The target is a phage tail assembly protein from Sulfuricurvum sp., and the sequence shown may be one domain of it.

Target: MPKNEITSTEENNVTEERLDSVIVKLHDGKEVKMRRPKGRDMIASGVTTNPAMQEAIMISNLCMMTPQEVEDLDGDDFMLLVKERERFLK

Starting nanobody: QVQLQESGGGLVQPGGSLRLSCAASGDIFDFHIPGWYRQSPGKQRELVATINNQGDTKHVYSVKGRFTISRENAKNAWYLQMNSLKPEDTGVYYCHAAGFGLPESWGQGTQVTVSS

A model of the two together, with the target as the first chain:
């Protein structure tokens, strides 16, 4: 048997996969697609110094939610989306 | 305060194309999200498409692949290119803009009729 399967190939092929997006399930069962943040998203949120609005702008851009939809989120769902966004940066 | 005005509606045969334009008068801030909604007879107003300040777009499933939203920031304008039109696309189309902490702005609407 060739060692090609074997050796470290599995370890080399089992690399950390960078996801371009995730699906976030809100507490009411709705699903929201969130794309991976890029530097331009962080820069765009800099139009305000209000940290809560910075998060809202990020969520709006990454999830393609209108400002009204973001403002109407249940607070737990808003924080869930914030936490999911932060996981991309780890 | 932002005022919005649509143009480009009309009567078209099935399979035809129209291009809607929305002109904004006043300041559109960087965090306004332009969009298009429509209201068909007997139905509630529904989102058709939005475009964010990063150029990402979202289209409702029924128009995906046929309609394309775009924006021209230098002109405070955005557009809806509508191809392969179907009778079910008939309705009043509204341009819309919303920003965090700001009131929504709506246009007056432009009629699109798809009929043979």
């Amino acid at each position: 048997m060739p060692k090609n399967e074997i050796t470290s190939t599995e370890e080399n092929n089992v690399t950390e996969e960078r996801l371009d997006s995730v699906i976030v399930k809100l507490h009411d069962g709705k699903e929201v697609k969130m794309r991976r943040p890029k530097g331009r998203d962080m820069i765009a949120s800099g139009v305000t110094t209000n940290p809560a609005m910075q998060e809202a702008i990020m969520i709006s851009n990454l999830c393609m939610m209108t400002p009204q939809e973001v403002e109407d989120l249940d607070g737990d769902d808003f924080m869930l989306l914030v936490k999911e966004r932060e996981r991309f940066l780890k | 305060q932002v005022q919005l005005q649509e143009s480009g509606g009309g009567l078209v045969q099935p399979g035809g194309s129209l291009r809607l334009s929305c002109a904004a008068s006043g300041d559109i801030f960087d965090f306004h999200i332009p969009g298009w909604y429509r209201q068909s007879p007997g139905k509630q107003r529904e989102l058709v498409a939005t475009i964010n300040n990063q150029g990402d777009t979202k289209h409702v499933y029924s128009v995906k692949g046929r309609f394309t939203i775009s924006r021209e920031n230098a002109k405070n304008a955005w557009y809806l290119q509508m191809n392969s039109l179907k009778p079910e696309d008939t309705g009043v189309y509204y341009c819309h803009a919303a920003g965090f902490g700001l009131p929504e702005s709506w246009g007056q609407g432009t009629q699109v009729t798809v009929s043979s």

Every structure and every outcome below is computed; nothing here has been measured at the bench.

Is binding lost with Thr57 to Leu, made in the starting design, the first parent?

Prediction: Yes, binding declines. Thr57 sits in CDR2, one of the nanobody's three binding loops (CDR1 to CDR3), numbered straight along the chain. In the parent it makes only marginal contact with the target's Met64. With Leu57, the modelled placement on the target is too uncertain to read contacts from, so they do not explain the decline. The parent stays.

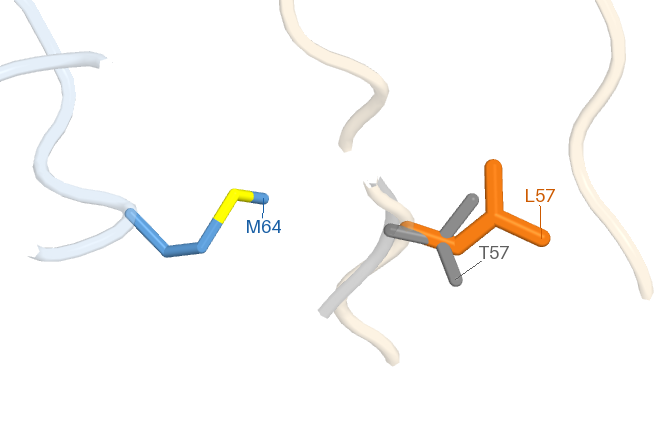
Thr57 to Leu beside the target's Met64, with the old side chain in gray, the new one in orange and the target in blue. The close-ups each come from a single predicted structure, whose polar contacts are dashed; only those that persist from model to model count as bonds in the text.

Tell me if Thr50 to Phe compromises binding.

Prediction: It doesn't; it strengthens it. Thr50, in CDR2, only grazes the target's Met64 and Thr66, while Phe50 lies against Met64, Met65 and Thr66. Elsewhere, the binder's Asp56 gains a salt bridge with the target's Arg40, and its Asn52 loses a hydrogen bond to the backbone of Asn61 and its contact with Met64. A likely reason is that a large aromatic ring covers this methionine-rich loop better than a small polar side chain. The change is carried forward.

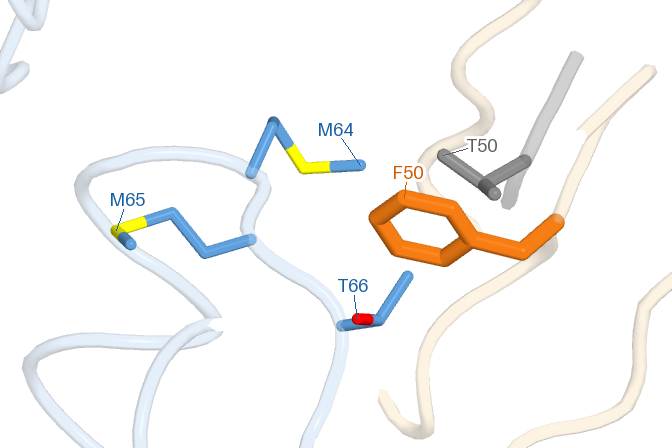
Thr50 to Phe, with the target's Met64, Met65 and Thr66.

How should the Phe100 to Leu design be ranked against the parent in binding the target?

Prediction: Below the parent. Phe100, in CDR3, fills a largely apolar pocket formed by the target's Met53, Ala56, Ile57, Ser60, Pro67, Val70 and Glu71. Leu100 keeps Ala56, Ile57, Pro67 and Val70 but loses the other three. Leu is still apolar, so the smaller, non-aromatic side chain probably just fills the pocket less well. The parent stays.

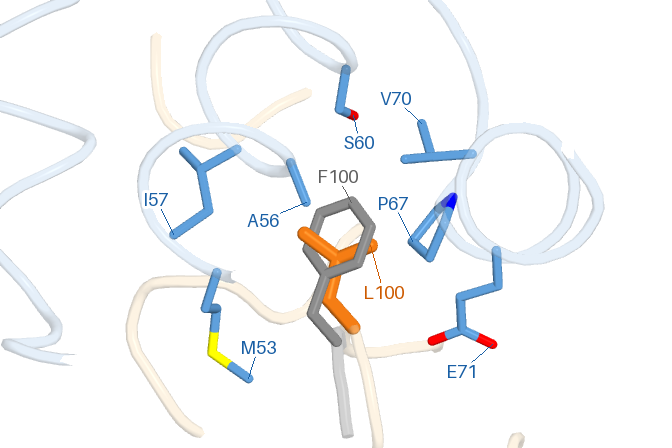
Phe100 to Leu, with the target's Met53, Ala56, Ile57, Ser60, Pro67, Val70 and Glu71.

After Pro34 to Ile, how well does this binder bind?

Prediction: Probably better than before. Residue 34, in CDR1, has no steady contact with the target either before or after the change. What shifts is its surroundings: the binder's His32 now touches the target's Ile57 and hydrogen-bonds to Ser60 and Asn61, while the binder's Phe31 lets go of Val47. Ile lacks proline's rigid ring, which may let the loop settle differently, so any benefit appears to be indirect. The change is carried forward.

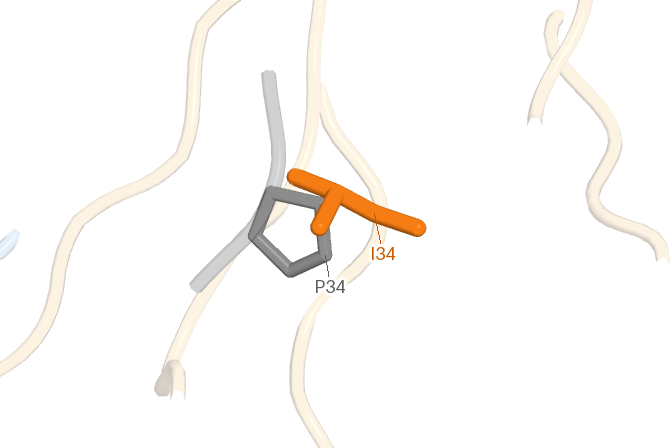
Pro34 to Ile, where no target residue is close enough to be drawn.

Would the His32 to Val design hurt the binder's grip on the target?

Prediction: Yes, it would weaken binding. In the parent, His32 in CDR1 rests on the target's Ile57 and Pro67 and hydrogen-bonds to Ser60 and Asn61. Val32 keeps only Pro67. The binder's Asn52 also loses its hydrogen bond to Asn61, and its Gln54 trades Ala44 for Asn61. Val has no polar group in its side chain to replace the lost hydrogen bonds, which probably matters here. The parent stays.

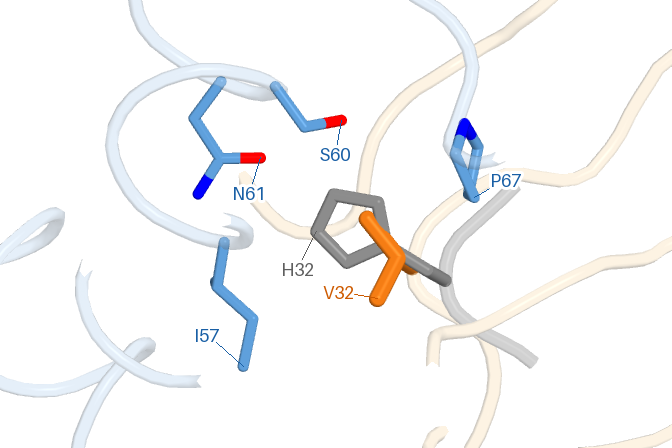
His32 to Val, with the target's Ile57, Ser60, Asn61 and Pro67.

Should I prioritize Phe50 to Thr when choosing which binders to make?

Prediction: No, deprioritize it; binding falls. This change puts the starting residue back into CDR2, now in a parent that carries Ile34. Phe50 covers the target's Met64 and Thr66; Thr50 only grazes Met64. The binder's Asn52 does regain Met64 and a hydrogen bond to the backbone of Asn61, but it loses its bond to the Asn61 side chain. The binder's His32 and Ile33 both leave Pro67, with Ile33 moving to Met64. The loss of aromatic surface is the likeliest reason for the decline. The parent stays.

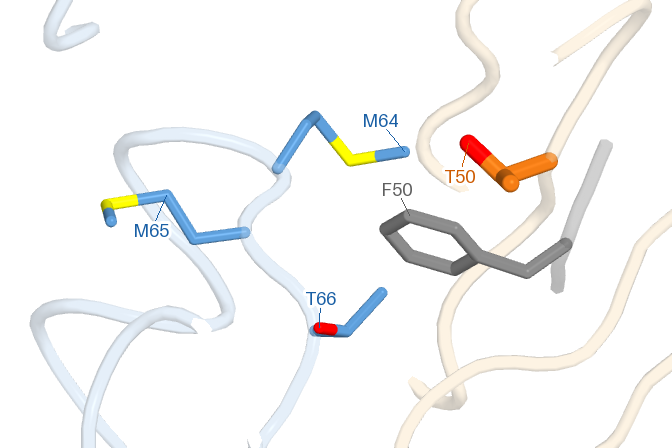
Phe50 to Thr, with the target's Met64, Met65 and Thr66.

Is binding lost with Phe100 to Tyr?

Prediction: Yes, and the decline is large. Tyr100 stays in the CDR3 pocket, touching the target's Met53, Ala56, Ile57, Ser60, Pro67 and Glu71, and even adds a hydrogen bond to the backbone of Ala56. It loses Val70. The added hydroxyl is polar, and a mostly apolar pocket may tolerate it poorly, with one new hydrogen bond not making up the cost. The parent stays.

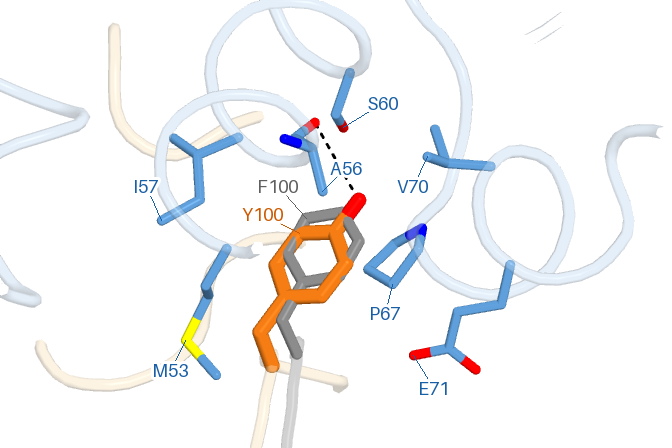
Phe100 to Tyr, with the target's Met53, Ala56, Ile57, Ser60, Pro67, Val70 and Glu71.

Tell me if Gly99 to Phe compromises binding.

Prediction: No, binding is intact, at about the parent's level. Gly99, in CDR3, makes only slight contact with the target's Pro67 and Glu71, and Phe99 does no more. The big new ring finds no real surface to cover, which would fit the lack of change. The parent stays.

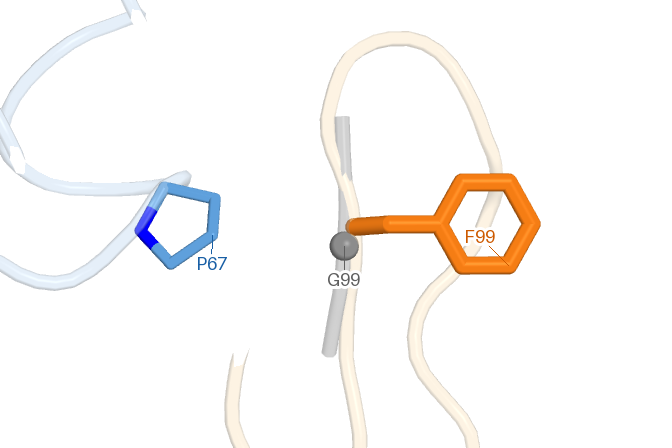
Gly99 to Phe, with the target's Pro67.

How should the Phe100 to Asp design be ranked against the parent?

Prediction: Far below the parent. Phe100 fills the pocket lined by the target's Met53, Ala56, Ile57, Ser60, Pro67, Val70 and Glu71. With Asp100, the model does not settle on a reliable placement, so there are no new contacts to compare. Asp is small and negatively charged, probably a poor match for apolar surroundings that also include the acidic Glu71. The parent stays.

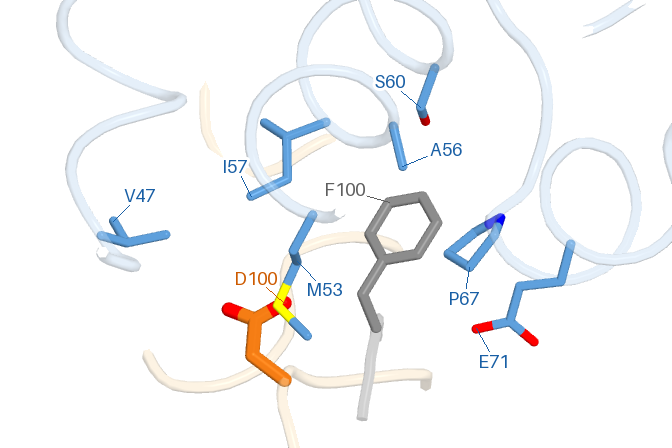
Phe100 to Asp, laid onto the earlier design's pose, with the target's Val47, Met53, Ala56, Ile57, Ser60, Pro67 and Glu71.

After Ile33 to Leu, how well does this binder bind?

Prediction: Probably much less well than before. Ile33, in CDR1, lies against the target's Thr66 and Pro67, and Leu33 touches the same two residues. The two side chains are equal in size and equally apolar, differing only in where they branch. The contacts do not explain so large a drop. The parent stays.

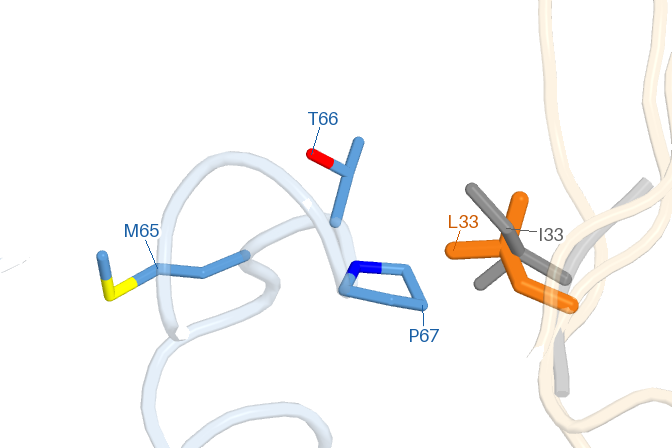
Ile33 to Leu, with the target's Met65, Thr66 and Pro67.

Would the Phe100 to Trp design hurt the binder's grip on the target?

Prediction: Yes, it would weaken binding. Trp100 keeps every pocket contact that Phe100 makes: the target's Met53, Ala56, Ile57, Ser60, Pro67, Val70 and Glu71. Elsewhere, the binder's His32 loses Ile57 and its Asn52 gains Met64. Trp is aromatic but bulkier, so it may fit the pocket less comfortably, though the contacts alone do not show this. The parent stays.

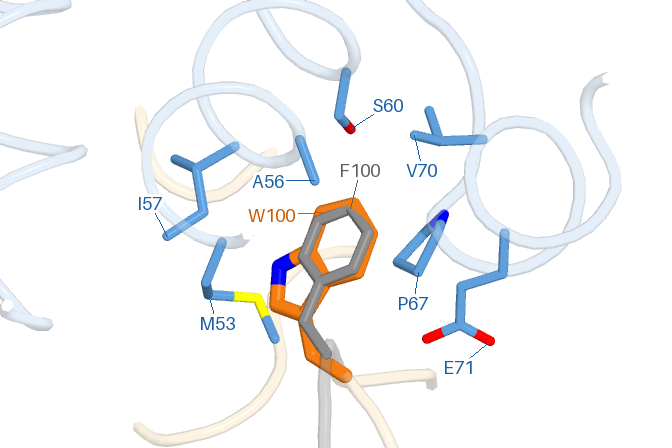
Phe100 to Trp, with the target's Met53, Ala56, Ile57, Ser60, Pro67, Val70 and Glu71.

Should I prioritize Asn53 to Tyr when choosing which binders to make?

Prediction: No, deprioritize it; binding falls. Asn53, in CDR2, hydrogen-bonds to the target's Asn61. Tyr53 has no steady contact with the target, and the binder's His32 loses Ile57 as well. The lost hydrogen bond may contribute to the decline. The parent stays.

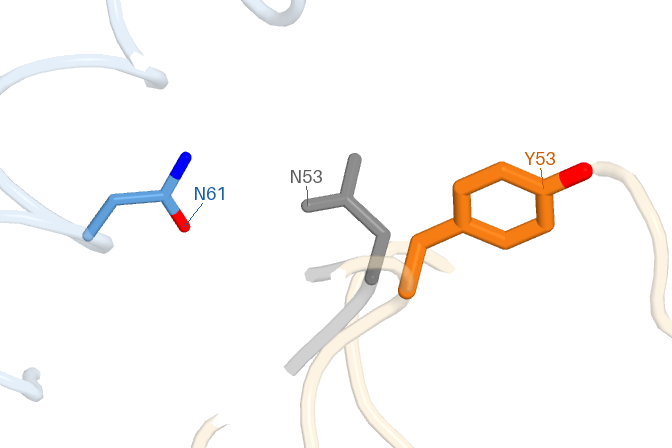
Asn53 to Tyr, with the target's Asn61.

Is binding lost with Phe100 to Val?

Prediction: Yes, binding declines sharply. Val100 still touches the target's Met53, Ala56, Ile57 and Pro67 but gives up Ser60, Val70 and Glu71. Val is apolar, as the pocket seems to prefer, but it is much smaller than Phe and probably leaves space unfilled. The parent stays.

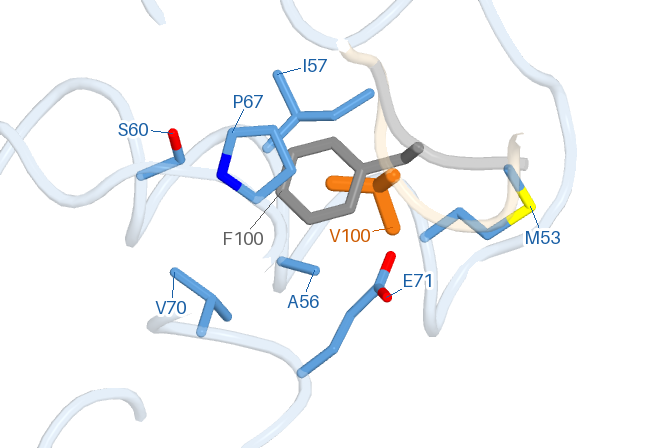
Phe100 to Val, with the target's Met53, Ala56, Ile57, Ser60, Pro67, Val70 and Glu71.

Tell me if Phe50 to Trp compromises binding.

Prediction: Yes, binding is badly compromised. Phe50, in CDR2, covers the target's Met64 and Thr66, whereas Trp50 keeps only Met64. Both are aromatic, so the larger size of Trp may be what this spot cannot accommodate. The parent stays.

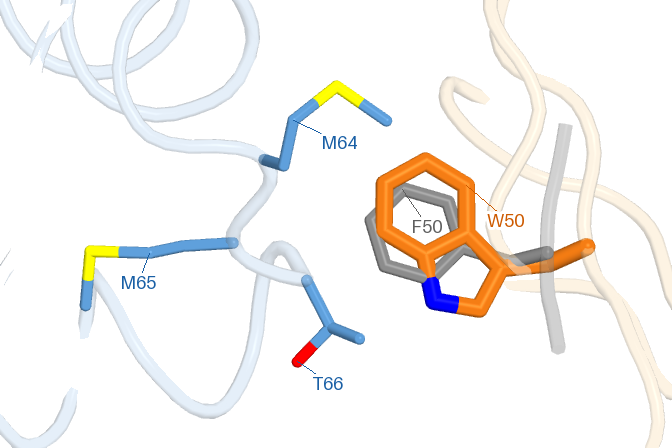
Phe50 to Trp, with the target's Met64, Met65 and Thr66.

How should the Asp56 to Glu design be ranked against the parent?

Prediction: Level with the parent. Asp56, in CDR2, forms salt bridges with the target's Arg35 and Arg40 and touches Met64. Glu56 keeps Met64 and the Arg35 bridge but loses the one to Arg40. The negative charge survives the change, which may be why little is lost. The parent stays.

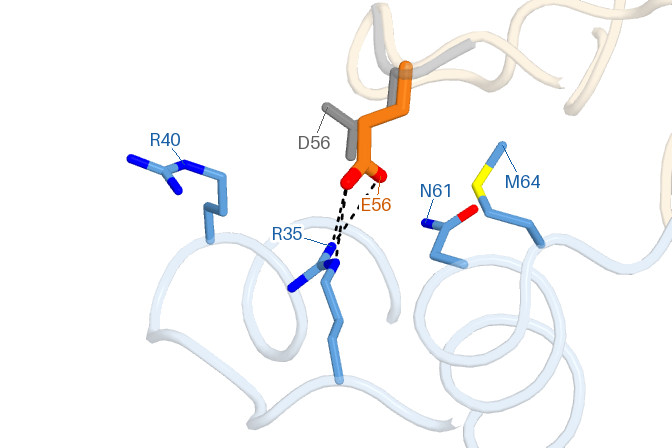
Asp56 to Glu, with the target's Arg35, Arg40, Asn61 and Met64.

After Gln54 to Phe, how well does this binder bind?

Prediction: Probably better than before. Gln54, in CDR2, lies against the target's Arg40 and Ala44. Phe54 keeps both and adds Asp41 and Asn61, while the binder's Asn53 loses its hydrogen bond to Asn61. The broader aromatic surface probably outweighs that loss. The change is carried forward.

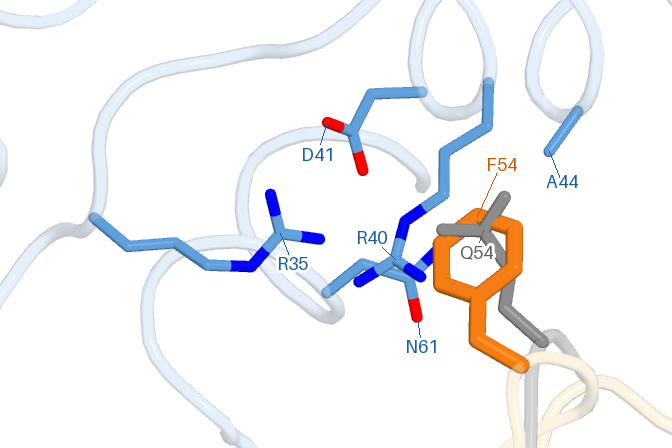
Gln54 to Phe, with the target's Arg35, Arg40, Asp41, Ala44 and Asn61.

Would the Ile33 to Phe design hurt the binder's grip on the target?

Prediction: Yes, it would weaken binding greatly. Ile33 touches the target's Pro67, and Phe33 touches Ser60, Met65 and Pro67. Yet the neighbouring His32 loses its hydrogen bonds to Ser60 and Asn61 and its contact with Ser60. The bulkier ring may gain surface at His32's expense. The parent stays.

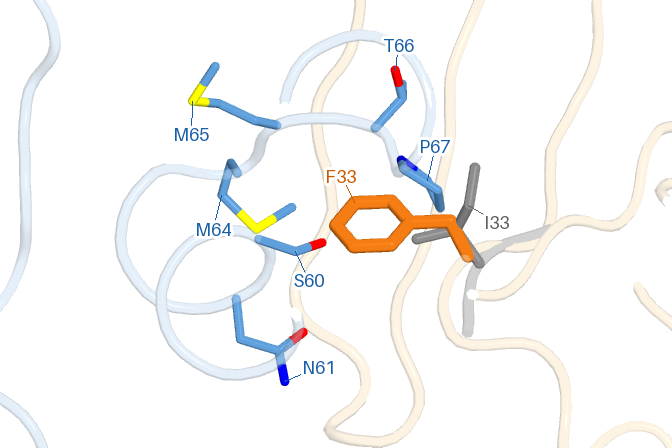
Ile33 to Phe, with the target's Ser60, Asn61, Met64, Met65, Thr66 and Pro67.

Which design comes out best overall?

Prediction: The one combining Thr50 to Phe, Pro34 to Ile and Gln54 to Phe. It is predicted to bind far better than the starting nanobody, and its modelled interface is confident.

Best design: QVQLQESGGGLVQPGGSLRLSCAASGDIFDFHIIGWYRQSPGKQRELVAFINNFGDTKHVYSVKGRFTISRENAKNAWYLQMNSLKPEDTGVYYCHAAGFGLPESWGQGTQVTVSS

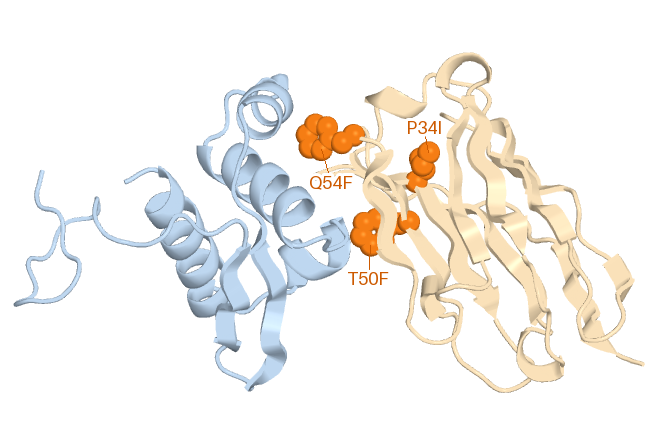
The whole complex, with the target in pale blue, the binder in pale orange and the side chains that differ from the start as orange spheres.

What does this target want from a binder?

Prediction: Above all, Phe at position 100, to fill the pocket around Ile57, Pro67 and Val70. Smaller, bulkier, hydroxylated and charged replacements are all predicted to be worse. Position 50 favors Phe against the Met64 to Thr66 loop, over both Thr and Trp. Position 54 favors a broad aromatic side chain over Arg40, Asp41 and Ala44.

Position 32 favors His, which can hydrogen-bond to Ser60 and Asn61. Position 33 favors Ile, since both Leu and Phe are predicted to be much worse, though only Phe comes with a visible loss of contacts. Position 56 favors a negative charge facing Arg35 and Arg40, and Asp and Glu look equivalent. Ile34 helps without touching the target, so its role remains uncertain.

Asn53 is less clear: changing it to Tyr is predicted to hurt, yet the best design does without its hydrogen bond. The predictions advise against polar or charged groups in the position 100 pocket, Trp at positions 50 or 100, and Leu at position 57. Extra bulk at position 99 gains nothing.